Substitutions in a nanobody designed against antibiotic biosynthesis monooxygenase

The target is an antibiotic biosynthesis monooxygenase from Hyphomicrobiales, and the site is a helical surface with an adjoining strand.

Target sequence: MIYLVATLKIKPGSLPAINEAVADCIAGTRNEPGNISYDLFQSTTDEDTIVFVERWEDQAAIDNHFVEPHFLAWREAGSKFFLDRTIEIIEPANVKTL

Starting nanobody sequence: EVQLVESGGGLVQPGGSLTLSCAASGFTISDDIMAWYRQAPGKKRELVAYITGSGGTRYMKSVKGRFTISRDNAKNSVYLQMNSLRAEDTAVYYCAALSWSHFGVYWGQGTLVTVSS

In silico complex, binder last:
Amino acid sequence: MIYLVATLKIKPGSLPAINEAVADCIAGTRNEPGNISYDLFQSTTDEDTIVFVERWEDQAAIDNHFVEPHFLAWREAGSKFFLDRTIEIIEPANVKTL
Amino acid sequence: EVQLVESGGGLVQPGGSLTLSCAASGFTISDDIMAWYRQAPGKKRELVAYITGSGGTRYMKSVKGRFTISRDNAKNSVYLQMNSLRAEDTAVYYCAALSWSHFGVYWGQGTLVTVSS
């Protein structure tokens, strides 16, 4: 199981447009083989920071996600609102649920 | 300026072969996911094949075993070898880069492939 954390800095005031643009990507991604979860959050202390927290079965599932039509549409529609983006692909040594 | 320039399209008979090339300038493709898409008249653009920075590949079902995607990072280029071409392969073929240094997608202008007697 792999975690993907994408942290984006967005233009002030753009979240409503981003939420509209990303809706199909979120729905489509949750139906992809190998997607375990796909969630978008806004920071409660910085309204211009949003974070995707994603769980994938393996790297092949992530690679396929990056070429899906719903992801490409989101990437093109959302790109005009992004000021910065960091993507971390995390292969955990252990996961313990408390 | 970032550019992707496709070449190698043309008219070919059923059962024939073509090699498409995509040359990138203004960025280095070595870490990027590179892909070929195609669009036939009146149809949605569809993924044909992709290749990752590490060389992993995937093909749509209808082209698997007939088409081969490859990259040459020294030439900053991506290729699509198309064998056993069929009439349904007729489309404009587009090279795309999912560059990690760009928030969107880089697209070439496309090259026409026509498979006809």

The target's helices present hydrophobic F66, V67 and L72 among polar D63, N64, R75 and S79, while the strand supplies R85 and I87. All structures and binding changes described here are computational predictions, not experimental observations. Each mutant is built from and compared with the best design so far, initially the starting nanobody.

The first mutant changes W to Y at position 100 in CDR3, where tryptophan rests against target F66 and I87. Predicted stability is essentially unchanged, and W100 stays. Tyrosine keeps F66 and hydrogen bonds to target D63 but loses I87, while binder F103 loses its backbone hydrogen bonds. These gains and losses may cancel.

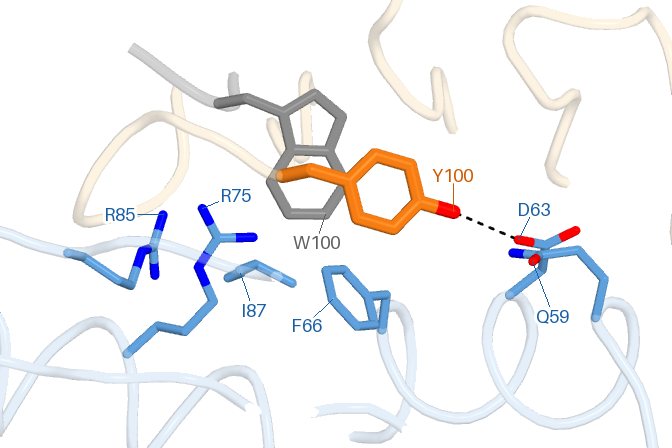
W to Y at position 100, with the old side chain gray, the new one orange and target residues including D63, F66 and I87 blue. Dashes in these pictures mark polar contacts in a single prediction; the discussion ignores those that don't recur across predictions.

F to Q at position 103 replaces a CDR3 residue that lies against target S79 and F82 through R85, its backbone hydrogen bonded to R75 and R85. This is predicted to destabilize the complex. Glutamine only grazes the two arginines, suggesting that its flexible, polar side chain cannot reproduce the ring's packing.

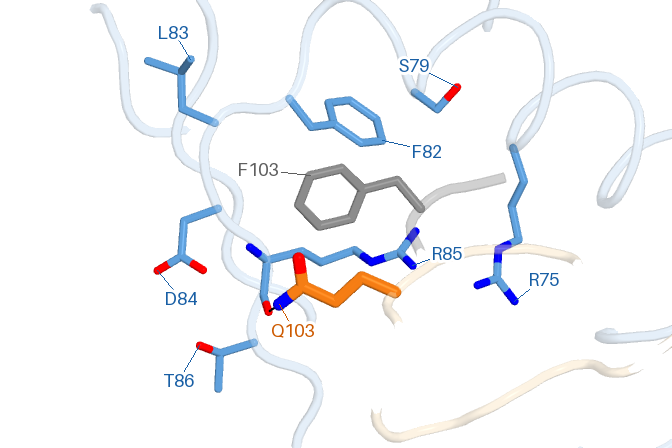
F to Q at position 103, with target R75, S79, F82 and R85.

H to F at position 102 alters a CDR3 residue whose backbone hydrogen bonds to target R75 and R85. The modelled complex is about as stable as before, so histidine remains. Phenylalanine makes the same bonds, consistent with a mainly backbone role, although binder R58 and F103 give up some hydrogen bonding.

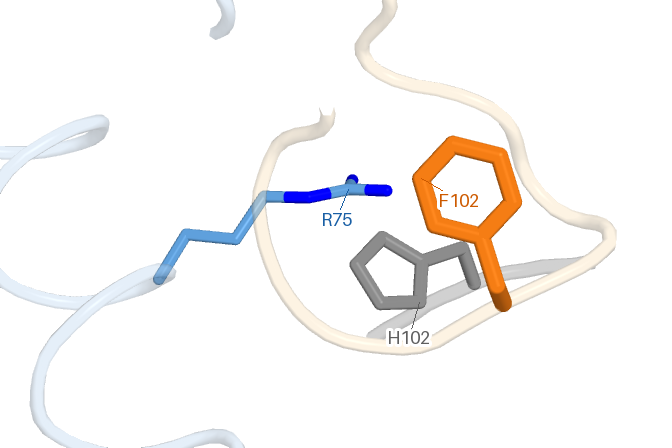
H to F at position 102, beside target R75.

The next mutant combines Y to D at position 50, F to Y at position 103 and G to P at position 104. Binder Y50, in CDR2, contacts target D63, N64 and V67, F103 meets the strand, and the G104 backbone bonds to target R75. The combination is predicted to destabilize the complex greatly, and no reliable pose emerges. Aspartate may repel D63 and proline may distort the loop, but their effects cannot be separated.

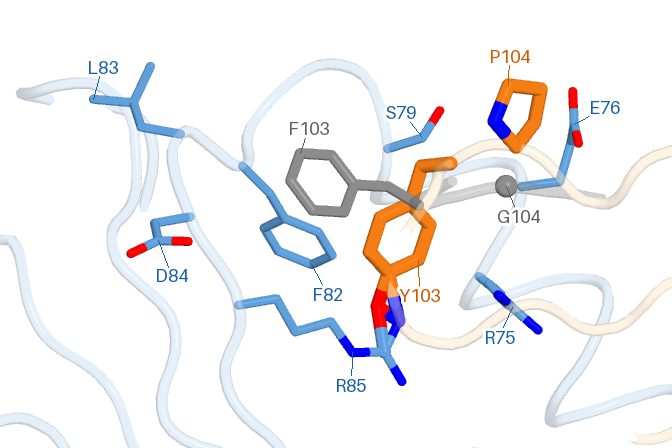
F to Y at position 103 and G to P at position 104, with target R75, S79 and R85.

In CDR1, I to E at position 33 replaces a side chain that touches target F66. Strong destabilization is predicted. The nanobody cannot be placed with confidence, plausibly because a carboxylate is poorly suited to a spot beside an aromatic ring and near target D63.

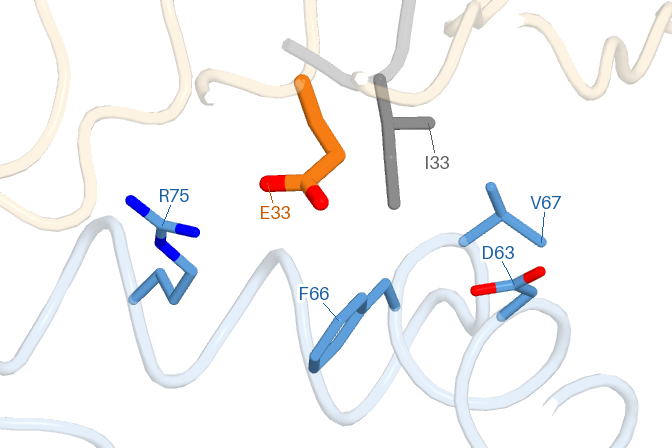
I to E at position 33, with target D63, F66 and V67.

L to I at position 98 reshapes a CDR3 side chain that rests on target L72. It is predicted to stabilize the complex and is carried forward. Isoleucine only lightly contacts target F66, V67, F71, L72 and R75, but binder V105 now reaches L72, and backbone bonding to target R85 shifts from binder F103 to W100. The benefit may come from how the loop settles.

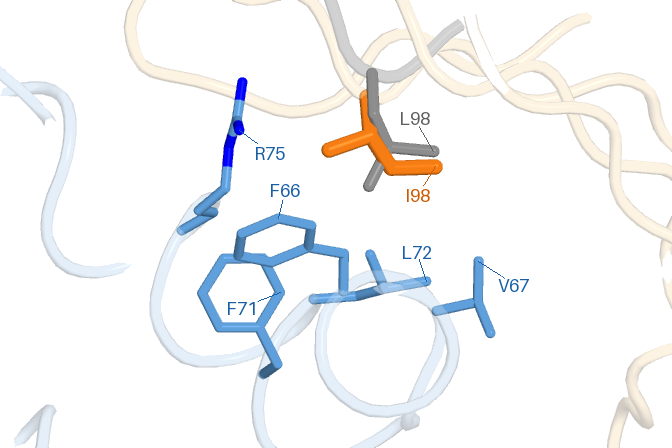
L to I at position 98, with target F66, V67, F71, L72 and R75.

Y to M at position 50, W to P at position 100 and V to L at position 105 come together. Binder Y50 hydrogen bonds to target N64, W100 contacts target F66, R85 and I87, and V105 in CDR3 touches target L72, R75 and E76. The set is predicted to destabilize the complex. Methionine loses N64, proline keeps only F66, and leucine loses R75. Binder F103 also sheds contacts, so the cost may be shared.

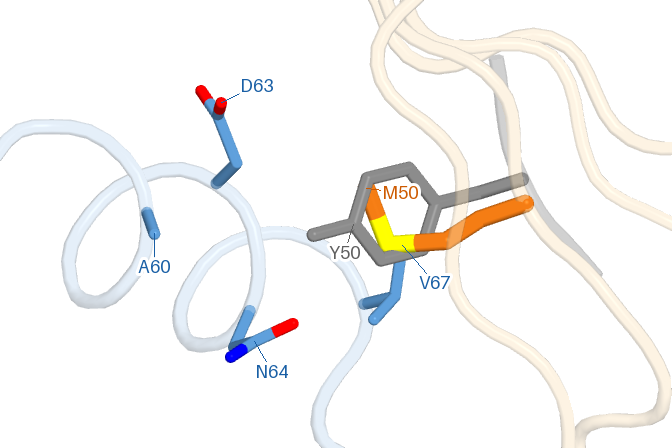
Y to M at position 50, with target D63, N64 and V67.

Another mutant joins Y to M at position 50 with S to Q at position 99 and F to Y at position 103. The original residues respectively bond to target N64, bond through the CDR3 backbone to target R75, and lie against the strand. A large loss of stability is predicted. With no dependable pose, contacts cannot explain the result.

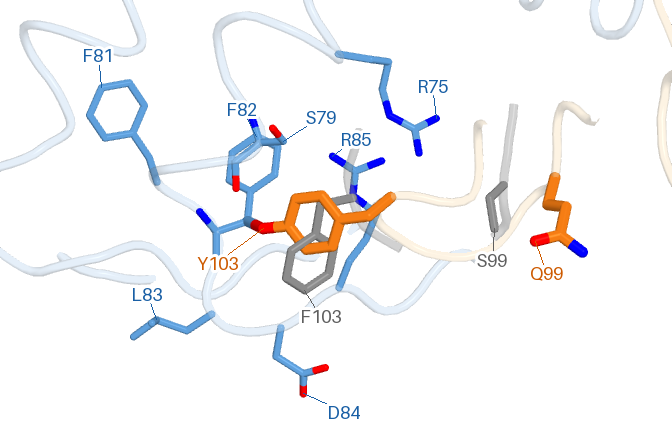
F to Y at position 103 and S to Q at position 99, with target R75, F82 and R85.

F to P at position 103, made alone, removes the aromatic ring from target S79 and F82 through R85. The substitution is predicted to destabilize the complex. Proline reaches only S79 and lacks the backbone bond to target R75, suggesting that this version of the loop relies on phenylalanine's broad contact.

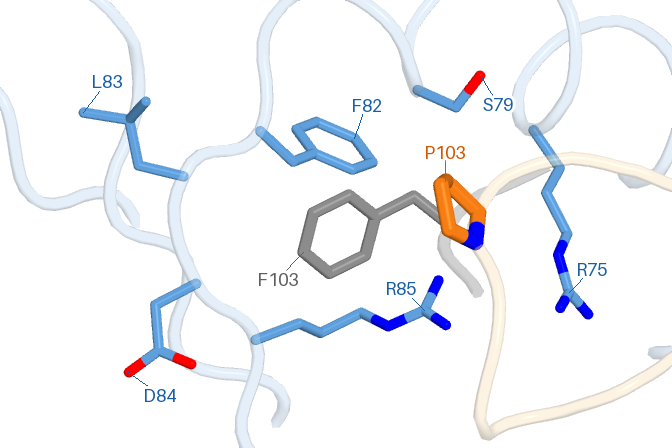
F to P at position 103, with target R75, S79, F82 and R85.

S to R at position 99 changes a small residue whose backbone bonds to target R75. The prediction is a greatly destabilized complex. Arginine finds no lasting contact, binder W100 loses target R85 and I87, and binder F103 loses target L83. Added bulk, or positive charge near R75, probably displaces the loop.

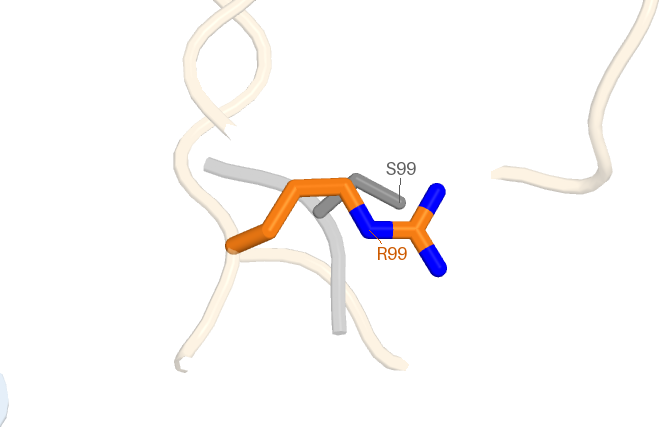
S to R at position 99, with the old binder laid onto the new pose and no target residue close enough to draw.

I to M at position 98, S to V at position 99 and G to S at position 104 follow. Binder I98 brushes the hydrophobic patch, while the other two bond to target R75 through their backbones. Together the substitutions are predicted to destabilize the complex severely. Methionine contacts target V67 and L72 and valine keeps its bond, but binder residues 102 to 104 lose theirs to R75. An altered loop shape may outweigh the added packing.

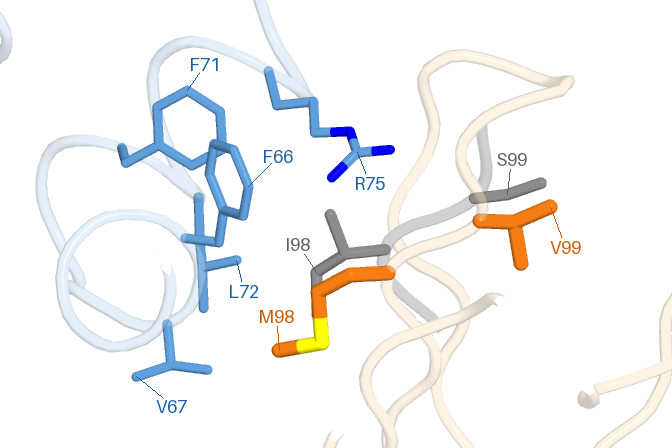
I to M at position 98 and S to V at position 99, with target V67, L72 and R75.

I to E at position 33 is next combined with W to Y at position 100 and V to L at position 105. Binder I33 and W100 both touch target F66, and V105 touches target L72, R75 and E76. Predicted stability falls sharply, and no credible pose is found. Glutamate is the likeliest cause, since it has a similar effect alone.

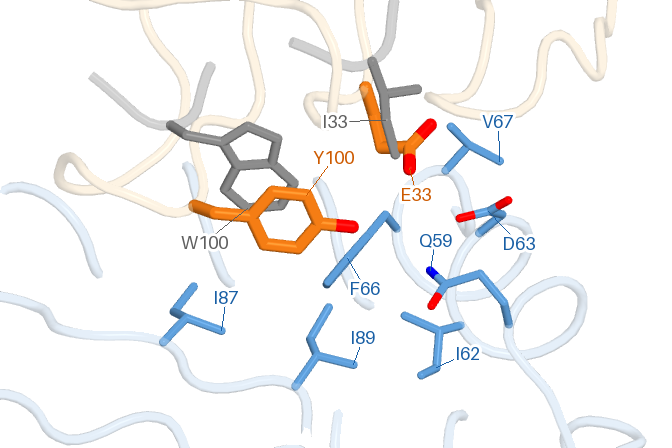
W to Y at position 100 and I to E at position 33, with target D63, F66 and I87.

A further mutant carries R to Y at position 58, W to Q at position 100 and V to Y at position 105. Binder R58 in CDR2 bonds to target N64, W100 spans target F66 and I87, and V105 sits against target L72, R75 and E76. These changes are predicted to destabilize the complex greatly. Binder Y105 bonds to the F66 backbone, but Y58 and Q100 scarcely reach the target, and binder Y50, S99 and H102 lose hydrogen bonds. The losses apparently dominate.

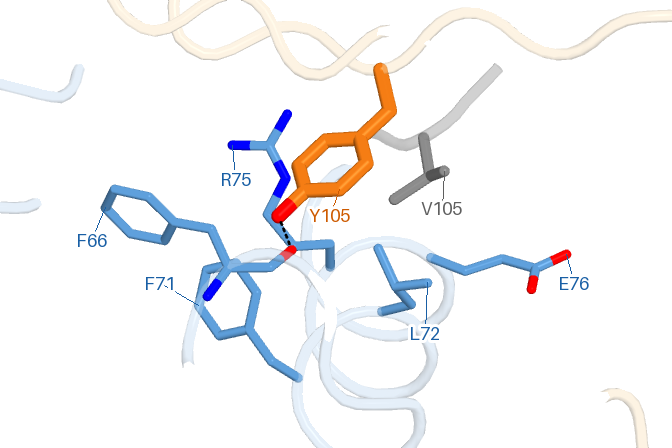
V to Y at position 105, with target F66, F71, L72 and R75.

Within CDR3, W to Y at position 100 accompanies H to R at position 102 and V to T at position 105. Tryptophan contacts target F66, R85 and I87, histidine's backbone bonds to target R75 and R85, and valine touches target L72, R75 and E76. The mutant is predicted to stabilize the complex and becomes the best design so far. Tyrosine keeps F66, hydrogen bonds to target D63 and bonds through its backbone to R75, while arginine and threonine make only glancing contact. Binder I98 closes onto target F66 and V67, I33 shifts to D63, and binder F103 loses some contacts. A closer fit to the helix may explain the gain, though tyrosine alone was neutral earlier and cannot take sole credit.

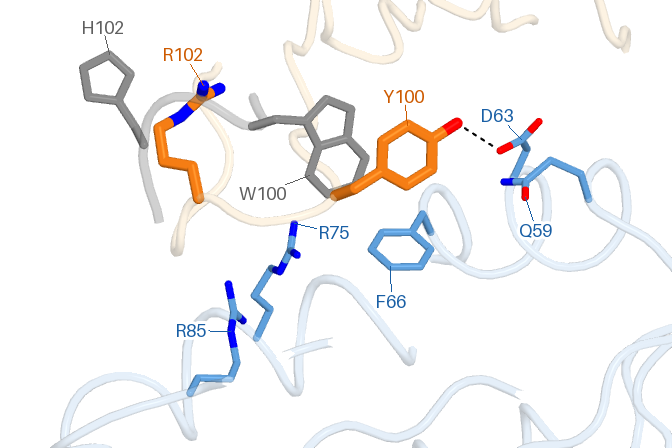
W to Y at position 100 and H to R at position 102, with the old binder laid onto the new pose beside target D63, F66, R75 and R85.

The next substitutions are S to I at position 30, F to P at position 103 and G to E at position 104. Binder S30 in CDR1 has no persistent contact, F103 now touches target S79, F82 and R85, and G104 skims target R75. This combination is predicted to stabilize the complex, and all three are kept. Proline rests on R85, the other two make no consistent contact, and binder Y37 loses target L72, so contacts do not explain the gain. Proline, unfavorable earlier, may suit the altered loop, or glutamate may complement nearby target arginines.

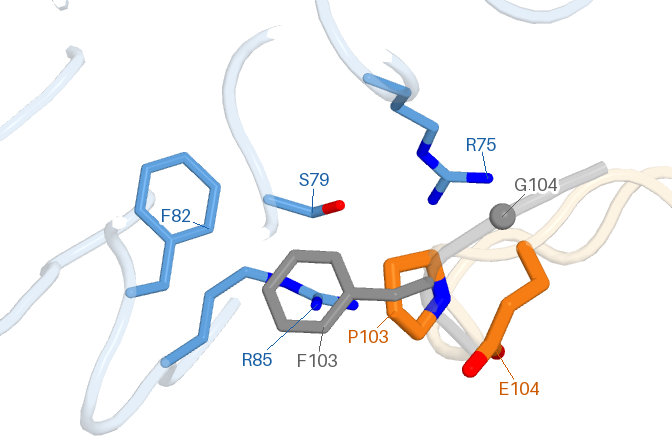
F to P at position 103 and G to E at position 104, with target R75, S79, F82 and R85.

Y to H at position 50 is made with S to E at position 101 and P to L at position 103. Tyrosine covers target D63, N64 and V67, while serine's backbone and proline both engage target R85. Predicted stability hardly moves, and the substitutions are not kept. Histidine bonds to N64, glutamate retains the backbone bond, leucine adds target S79 and F82, and binder R58 forms a salt bridge with target E68. Packing lost at binder positions 50 and 98 may offset these additions.

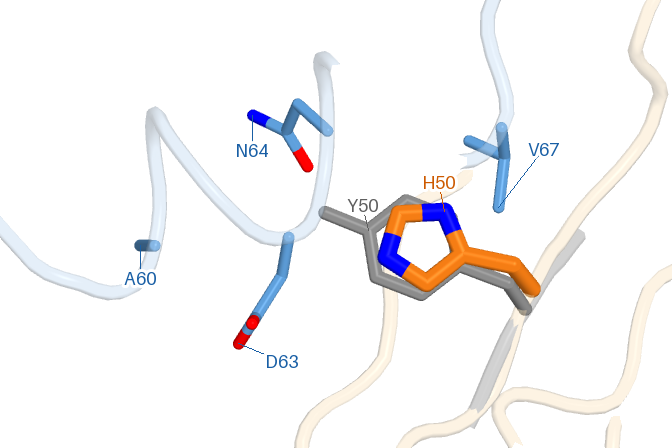
Y to H at position 50, with target D63, N64 and V67.

I to D at position 33 replaces the isoleucine now lying against target D63. It is predicted to destabilize the complex greatly and leaves the pose uncertain. As with glutamate, lost hydrophobic surface and repulsion from D63 are likely reasons.

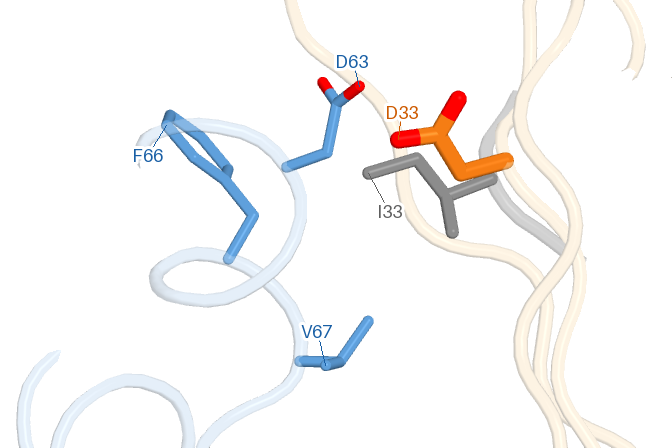
I to D at position 33, with the mutant laid onto the earlier design's pose beside target D63, F66 and V67.

The best design overall carries I30, I98, Y100, R102, P103, E104 and T105. Its interface is confidently modelled, and its complex is predicted to be far more stable than the starting one.

Final sequence: EVQLVESGGGLVQPGGSLTLSCAASGFTIIDDIMAWYRQAPGKKRELVAYITGSGGTRYMKSVKGRFTISRDNAKNSVYLQMNSLRAEDTAVYYCAAISYSRPETYWGQGTLVTVSS

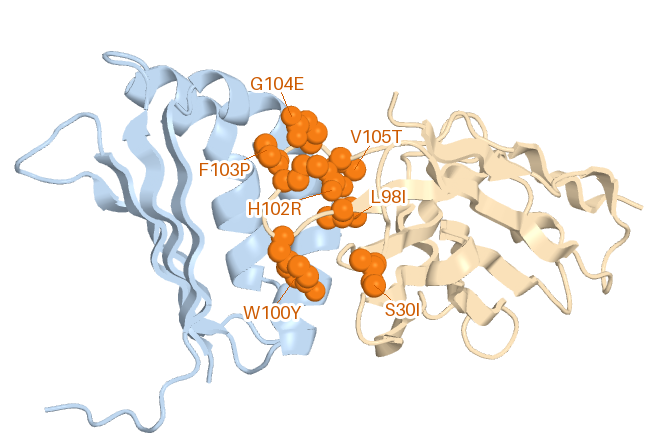
The whole final complex, with the target pale blue, the binder pale orange and side chains that differ from the start as orange spheres.

The predictions favor a binder that covers target F66, V67 and L72 with hydrophobic and aromatic side chains, here I98, Y50 and Y100 together with framework Y37, L47 and W107. At the polar edge, binder Y100 and R58 offer hydrogen bonds to target D63 and N64, and I33 and T52 lie against D63. Target R75 and R85 are engaged mainly by the backbone of binder residues 99 to 102, so CDR3 shape appears important. Binder position 103 depends on that context, with phenylalanine favored in the earlier loop and proline accommodated once its neighbors change. The predictions argue against acidic residues at binder position 33 and against enlarging S99, although only arginine was tested there alone. They also favor keeping an aromatic ring at binder positions 50 and 100, on evidence limited to combined substitutions.